The binding site on this LytR/AlgR family response regulator transcription factor from Ruminococcus gnavus posed a problem of mixed chemistry. Its helical face interspersed hydrophobic side chains with acids and bases, so a nanobody had to cover nonpolar surface while accommodating both kinds of charge. All structures and outcomes were computed, with each change judged from a predicted interface and none measured.

Target sequence: MIRIGIVDDEEIMRLKIHQCIKEILKEQESVEIRSYDCAEDFLEEVQKKTRFDILFSDIQMLEMNGLELGKRLQKDVPNLYIIYITAYMEYAVESYKISAYQYILKEDMEIRLPQITRKLLNQIQHEYAQFRIVGTNGIQKKIYFRDIIYGKRKIASTCSKSSDVR

Starting nanobody: QVQLQESGGGLVQPGGSLRLSCAASGRTFSTSAASWFRQAPGKEREFVAVAGRSPSSTFYADSVQGRFTVSRDDAKNTVYLQMNSLKPEDTAVYYCAIYPVDSSSVLSDYWGQGTQVTVSA

In silico complex, binder last:
Amino acid sequence: MIRIGIVDDEEIMRLKIHQCIKEILKEQESVEIRSYDCAEDFLEEVQKKTRFDILFSDIQMLEMNGLELGKRLQKDVPNLYIIYITAYMEYAVESYKISAYQYILKEDMEIRLPQITRKLLNQIQHEYAQFRIVGTNGIQKKIYFRDIIYGKRKIASTCSKSSDVR
Amino acid sequence: QVQLQESGGGLVQPGGSLRLSCAASGRTFSTSAASWFRQAPGKEREFVAVAGRSPSSTFYADSVQGRFTVSRDDAKNTVYLQMNSLKPEDTAVYYCAIYPVDSSSVLSDYWGQGTQVTVSA
Repeated sequence: MIRIGIVDDEEIMRLKIHQCIKEILKEQESVEIRSYDCAEDFLEEVQKKTRFDILFSDIQMLEMNGLELGKRLQKDVPNLYIIYITAYMEYAVESYKISAYQYILKEDMEIRLPQITRKLLNQIQHEYAQFRIVGTNGIQKKIYFRDIIYGKRKIASTCSKSSDVR
Repeated sequence: QVQLQESGGGLVQPGGSLRLSCAASGRTFSTSAASWFRQAPGKEREFVAVAGRSPSSTFYADSVQGRFTVSRDDAKNTVYLQMNSLKPEDTAVYYCAIYPVDSSSVLSDYWGQGTQVTVSA
């Protein structure tokens, strides 16, 4: 199951993003969409270990803005794709600094959001289709390539000094 | 999972009107938004209208703006689509969707069988 988060303090924008995503979903696709009216509520879900694959976020919000949200997520959720959807071009340079996946102006959303979302859904589905079974017959666990934590433990896990997960 | 049942479709002449209904089970409308989509034969599904919890969160696809009106009855867990000035290009199967707006939501883009609307001379 692919989980998408939407963060925008305006309900109409959350609904517009929602409808664009729903237009491109196929019948057989297992996608969950969760909407939040502030960055803090989204972070609370992440702190509760809810896994997200894609985040669509506005930038200009009253309490925590979307760039500040992205900076916090960059360290804690390295495999999260962040797409900014905003009315303001001046944040494009800053969004690049936090390695955002895409930066979309709200006026371009109807054209660009469906294309970007379809591409990401296909990519993430491929990443989930690749897995390795570890352990014995009595204790077996699937480890999906999508779930490998490269950002937080990448050096320790990928340097052949890893603990045995079997 | 939310279950939705569309009704009210039929055959109508160009310029005519129809009113579609969508009844929901499993979740109350008071914390949700409701939307309509349509799919014509051989085409991709497209957005038609959404009724948010307030009038300021209601909007329409450009192709139906000014002709269609979405409304909701929270006591009946039902959303309506009033379709006026119907054109042959409005011919499609119409689907509805419901999702929470005050918390996380789980939505499937294909709920129920839909209701057929046919506009022909």

Numbering ran sequentially along each chain, without an antibody scheme. Every change was made in the nanobody, and each design was built on and compared with the running best.

## Design 1: V101A

V101 in CDR3 packed against target E11 and L15. With V101A, predicted affinity was lower, and the starting sequence was kept. Alanine only grazed target R14 and S35, suggesting that a methyl group was too short to fill this position.

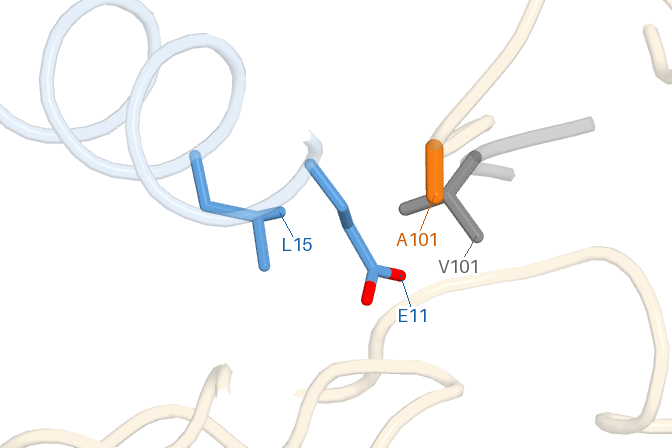
V101A near target E11 and L15, with the old side chain gray, the new one orange and target residues blue. Each close-up shows one of several predicted models, with close polar atoms joined by dashes; the description keeps to bonds found in a majority of the models.

## Design 2: Y99S + L107M

In CDR3, Y99 lay against target L15 and H18, while L107 scarcely reached H18. The modelled interaction became much stronger, and this design became the running best. S99 made little contact, but binder P100 now packed on H18 and M107 reached target E32 and R34. Removing the bulky ring may have let the loop settle, although neither change was tested alone.

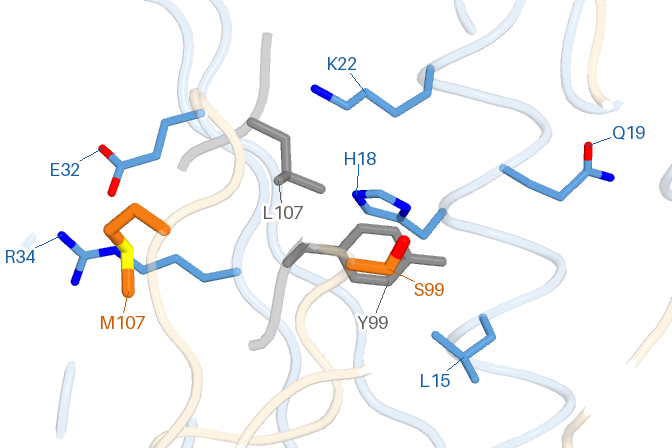
Y99S + L107M among target L15, H18, K22, E32 and R34.

## Design 3: S54L + V101T

S54 in CDR2 only brushed target E11. V101 packed on E11 and target L15, with a backbone hydrogen bond to target R14. The resulting design was expected to be a stronger binder, and both changes were carried forward. L54 and T101 each packed against and hydrogen-bonded to E11, the leucine through its backbone. Binder S57 and D109 also gained hydrogen bonds, so the benefit could not be traced to one contact.

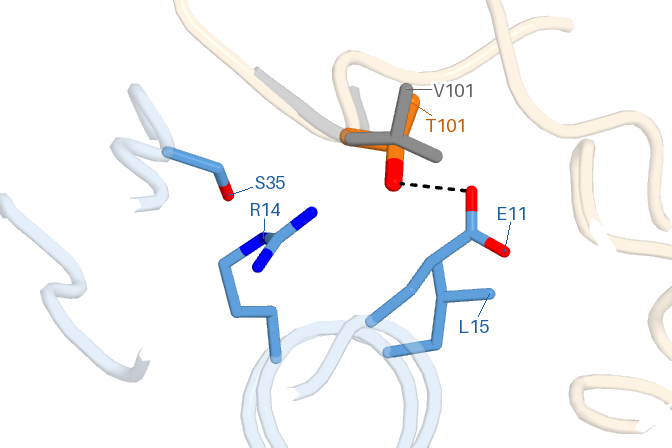
V101T beside target E11, R14 and L15.

## Design 4: F59D + T101Q

F59 in CDR2 covered target I12, L15 and K16, and T101 contacted target E11 and R14. Predicted affinity fell sharply. The model found no reliable binding arrangement. Putting a carboxylate on the hydrophobic patch was a plausible cause, though the longer glutamine may also have fitted poorly.

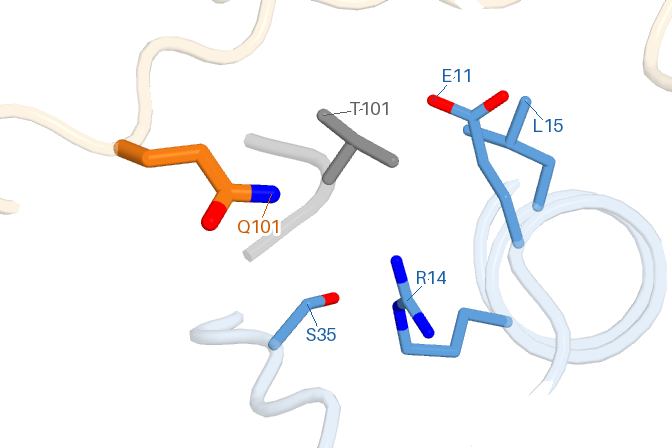
T101Q laid onto the earlier design's pose, near target E11, R14 and L15.

## Design 5: S56W + A97E

S56 in CDR2 and A97 in CDR3 made marginal contact with target I12 and K22, respectively. Together the changes gave a much weaker modelled interaction. W56 added no appreciable packing. E97 formed a salt bridge with K22, while binder D109 lost both its own bridge to that lysine and its hydrogen bond to target H18. The new acid may simply have displaced a better placed one.

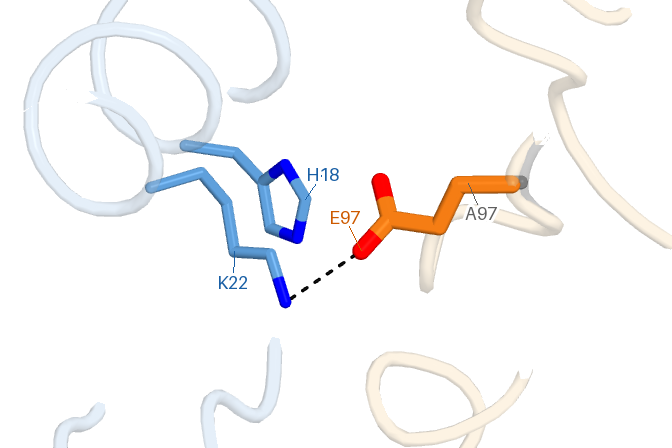
A97E beside target H18 and K22.

## Design 6: L54T + S99R

L54 contacted target E11, and in the running best S99 hydrogen-bonded to target K22. This pair was expected to make a far weaker binder. No dependable pose emerged. Arginine would have placed a long, positive side chain near K22, a possible source of crowding and repulsion.

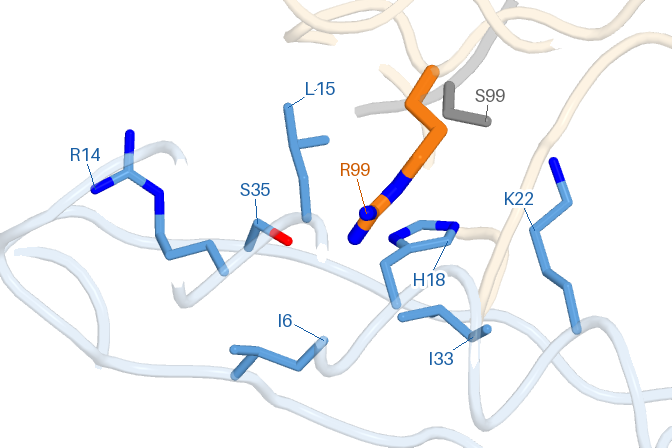
S99R laid onto the earlier design's pose, near target R14, L15, H18 and K22.

## Design 7: A97S

A97 sat at the edge of contact with target K22. Predicted affinity rose with A97S, which joined the running best. The hydroxyl hydrogen-bonded to K22, and binder S35 gained a hydrogen bond to target Q19. A small, neutral group apparently could engage the lysine while leaving its salt bridge with binder D109 intact.

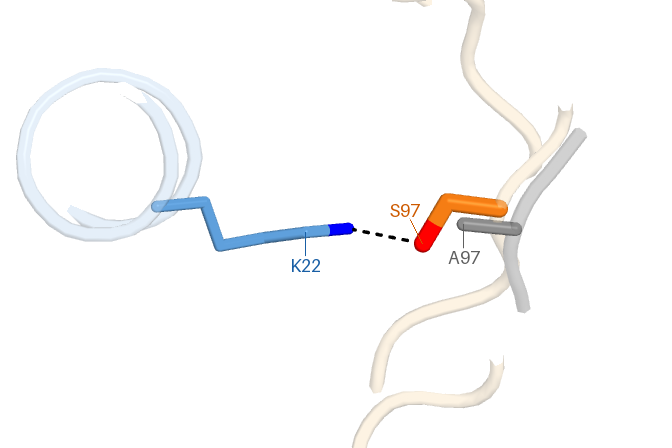
A97S beside target K22.

## Design 8: D109V

D109 in CDR3 hydrogen-bonded to target H18, formed the salt bridge with target K22 and packed on both. D109V greatly weakened the modelled interaction. Valine packed on target K22, L25 and I33 and made a backbone hydrogen bond with target V31. These contacts apparently could not replace the carboxylate's polar ones.

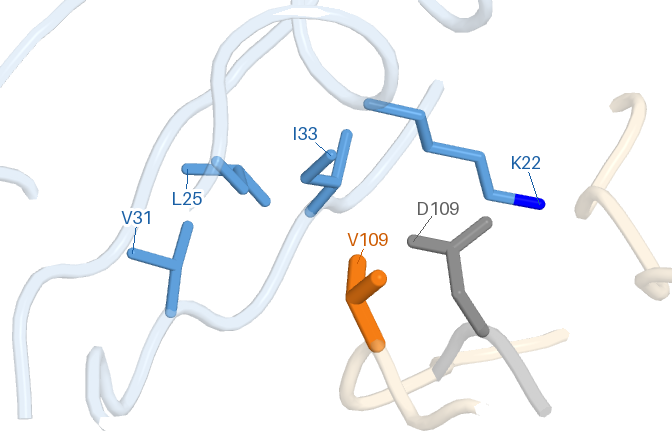
D109V near target K22, L25, V31 and I33, with the old binder laid onto the new pose.

## Design 9: S99D + T101D

S99 contacted target H18 and K22, while T101 lay against target E11 and bonded to target R14 through the backbone. With two aspartates, predicted affinity was much lower. D99 gained a salt bridge to K22 and a hydrogen bond to target Q19, but D101 sat close to the negative E11, and binder P100 lost its packing on H18. Repulsion and a disturbed loop may have outweighed the gains.

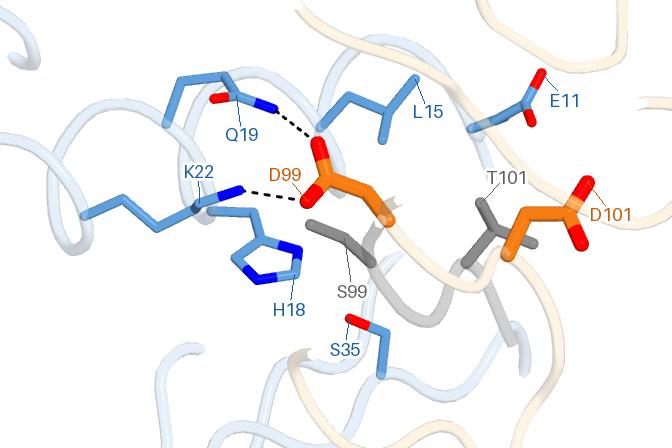
S99D + T101D among target E11, H18, Q19 and K22.

## Design 10: S57P

S57 in CDR2 packed on target E11 and I12, hydrogen-bonding to the E11 side chain and the I12 backbone. S57P was expected to be a much weaker binder. Proline, which has neither a hydroxyl nor a backbone NH, retained only the I12 packing. Binder S56 picked up a bond to E11, but that seemingly did not compensate.

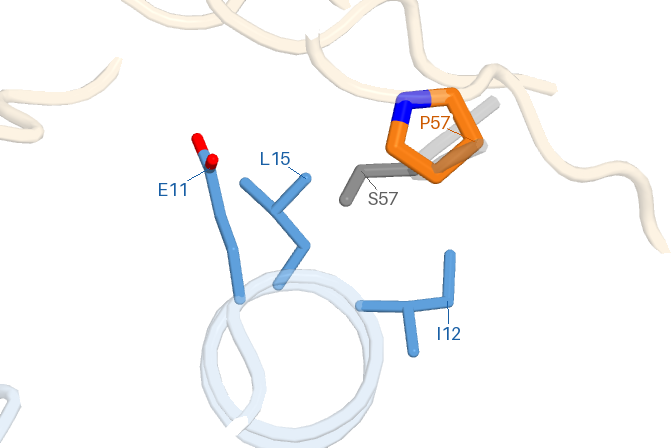
S57P beside target E11, I12 and L15.

## Design 11: L54A

L54 packed on target E11 and made a backbone hydrogen bond to it. Predicted affinity was essentially unchanged by L54A, and leucine was retained. Alanine kept the bond and lost the packing, implying that the leucine side chain contributed little.

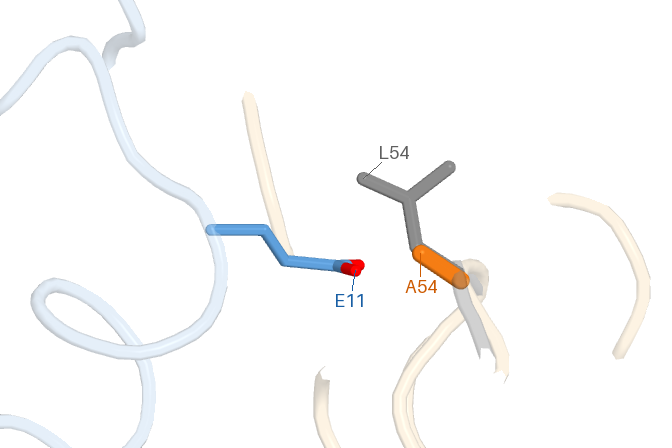
L54A beside target E11.

## Design 12: L54T

The same leucine against target E11 was replaced by threonine. The modelled interaction stayed about the same, as did the running best. T54 preserved the backbone bond and added a side-chain hydrogen bond to E11, without evident benefit. This tolerance pointed to S99R as the likelier cause of the loss in design 6.

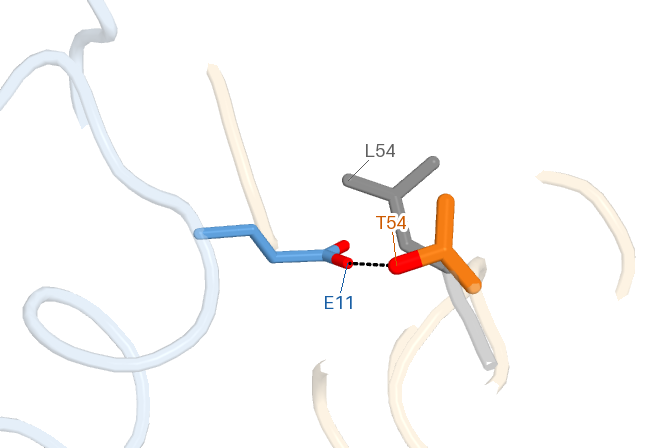
L54T beside target E11.

## Design 13: F59M + S99Q

F59 rested on target I12, L15 and K16, and S99 contacted target H18 and K22. The design was expected to be a weaker binder. Both replacements kept those partners, but binder S35 lost its bond to target Q19, and framework F37 lost its packing on target Q19 and E23. Either altered side chain might have shifted the fit.

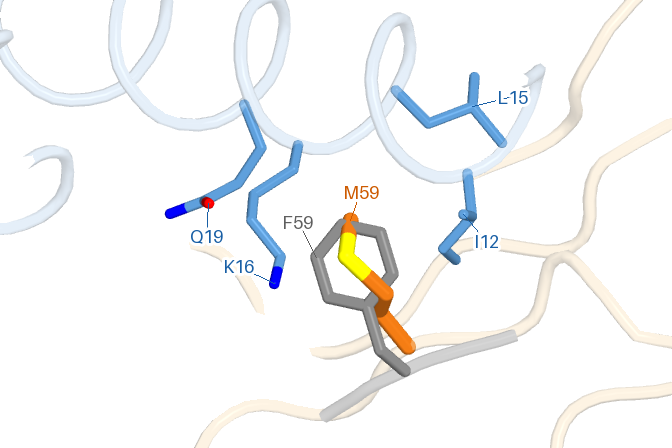
F59M against target I12, L15, K16 and Q19.

## Design 14: T101V

T101 packed on target E11 and made a backbone bond to target R14. Restoring valine left predicted affinity about level, so threonine stayed. V101 kept both contacts and added packing on target L15. The shared branched shape probably mattered more than the hydroxyl, leaving the gain in design 3 without a clear single source.

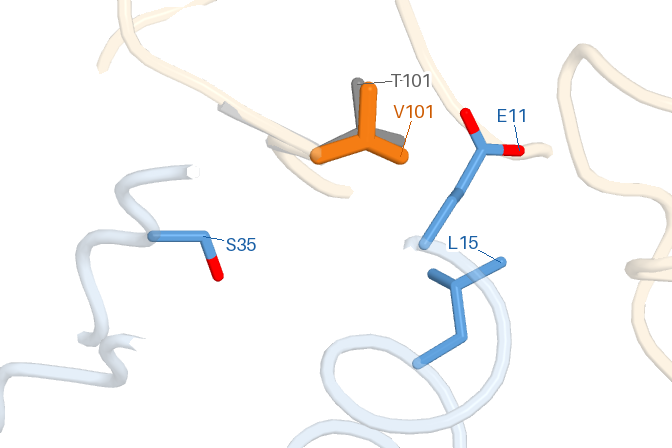
T101V beside target E11 and L15.

## Design 15: S35Y + S103N

Binder S35 in CDR1 hydrogen-bonded to target Q19. S103 in CDR3 paired backbone to backbone with target S35, packed on target Y36 and hydrogen-bonded to target D41. The modelled interaction became far weaker. Y35 reached target L15, Q19 and K22, while binder F37 and V50 lost their packing on Q19. N103 lost the D41 bond. Crowding by tyrosine, the missing bond, or both could have been responsible.

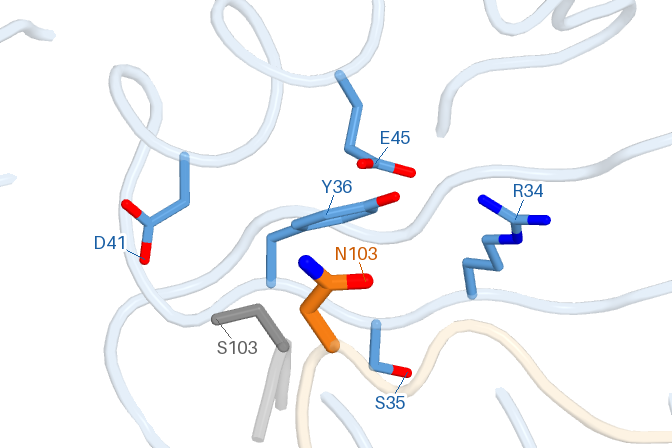
S103N near target S35, Y36 and D41.

## Design 16: S57N + S97W

S57 hydrogen-bonded to target E11 and I12, and S97 to target K22. Predicted affinity dropped steeply. The complex could not be modelled with confidence. Both serines had occupied close polar contacts where larger residues, especially tryptophan, may not have fitted.

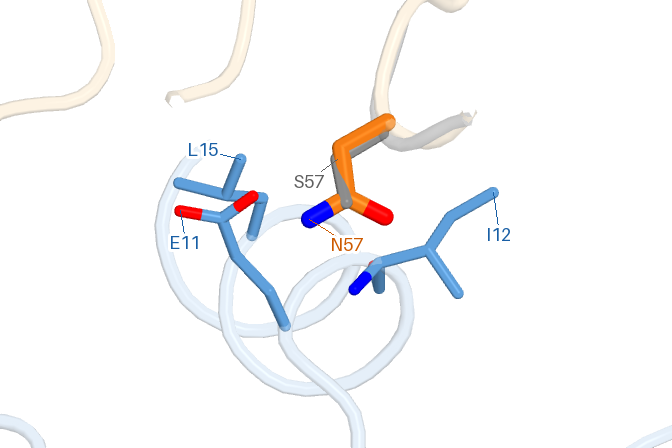
S57N laid onto the earlier design's pose, near target E11, I12 and L15.

## Design 17: L54T + D109T

L54 lay against target E11, and D109 engaged target H18 and K22. The combination was expected to be a much weaker binder. T54 only grazed E11, and T109 kept packing on K22 but lost the salt bridge and the H18 bond. Because L54T alone had been neutral, losing the aspartate was the probable cause, consistent with D109V.

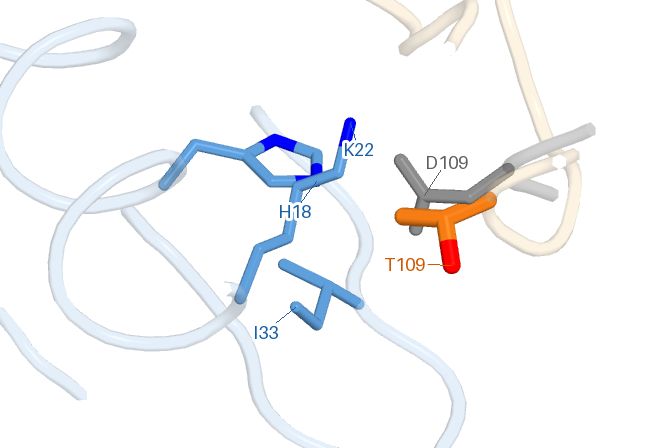
D109T near target H18, K22 and I33.

## What the predictions favored

The overall best was design 7, carrying S54L + A97S + Y99S + V101T + L107M. Its interface was modelled with confidence, and its predicted affinity was much higher than that of the start.

Final nanobody: QVQLQESGGGLVQPGGSLRLSCAASGRTFSTSAASWFRQAPGKEREFVAVAGRLPSSTFYADSVQGRFTVSRDDAKNTVYLQMNSLKPEDTAVYYCSISPTDSSSVMSDYWGQGTQVTVSA

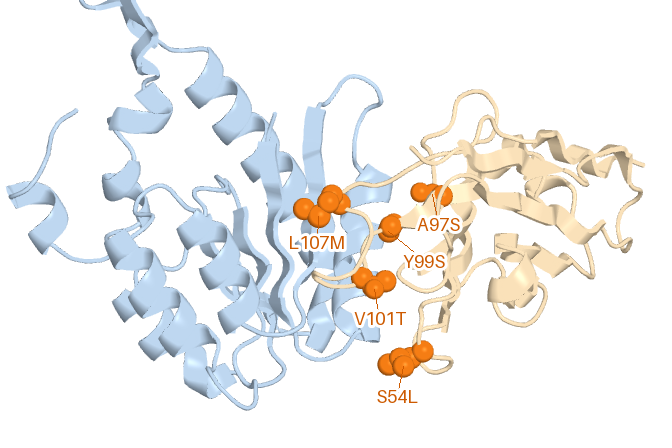
The final complex, with the target pale blue, the binder pale orange and side chains differing from the start as orange spheres.

The predictions favored a compact polar group of residues around target H18 and K22: aspartate at binder position 109, supported by serines at 97 and 99. Near target E11 and I12, they favored the hydrogen bonding of S57 and a small branched residue, threonine or valine, at 101. Position 54 accepted leucine, alanine or threonine.

The best design also kept F59 over target I12 and L15, framework F37 and F47 against target Q19 and E23, and serines at binder positions 35 and 103 bonded to target Q19 and D41. These preferences were less certain, because the positions were changed only in pairs or not at all.

The clearest changes to avoid were removing the carboxylate at 109, placing proline at 57 and shortening 101 to alanine. Paired changes also argued against bulk at 35, 97 or 99 and acids at 59 or 101. Designs that added a salt bridge to target K22 while disrupting existing contacts had lower predicted affinity.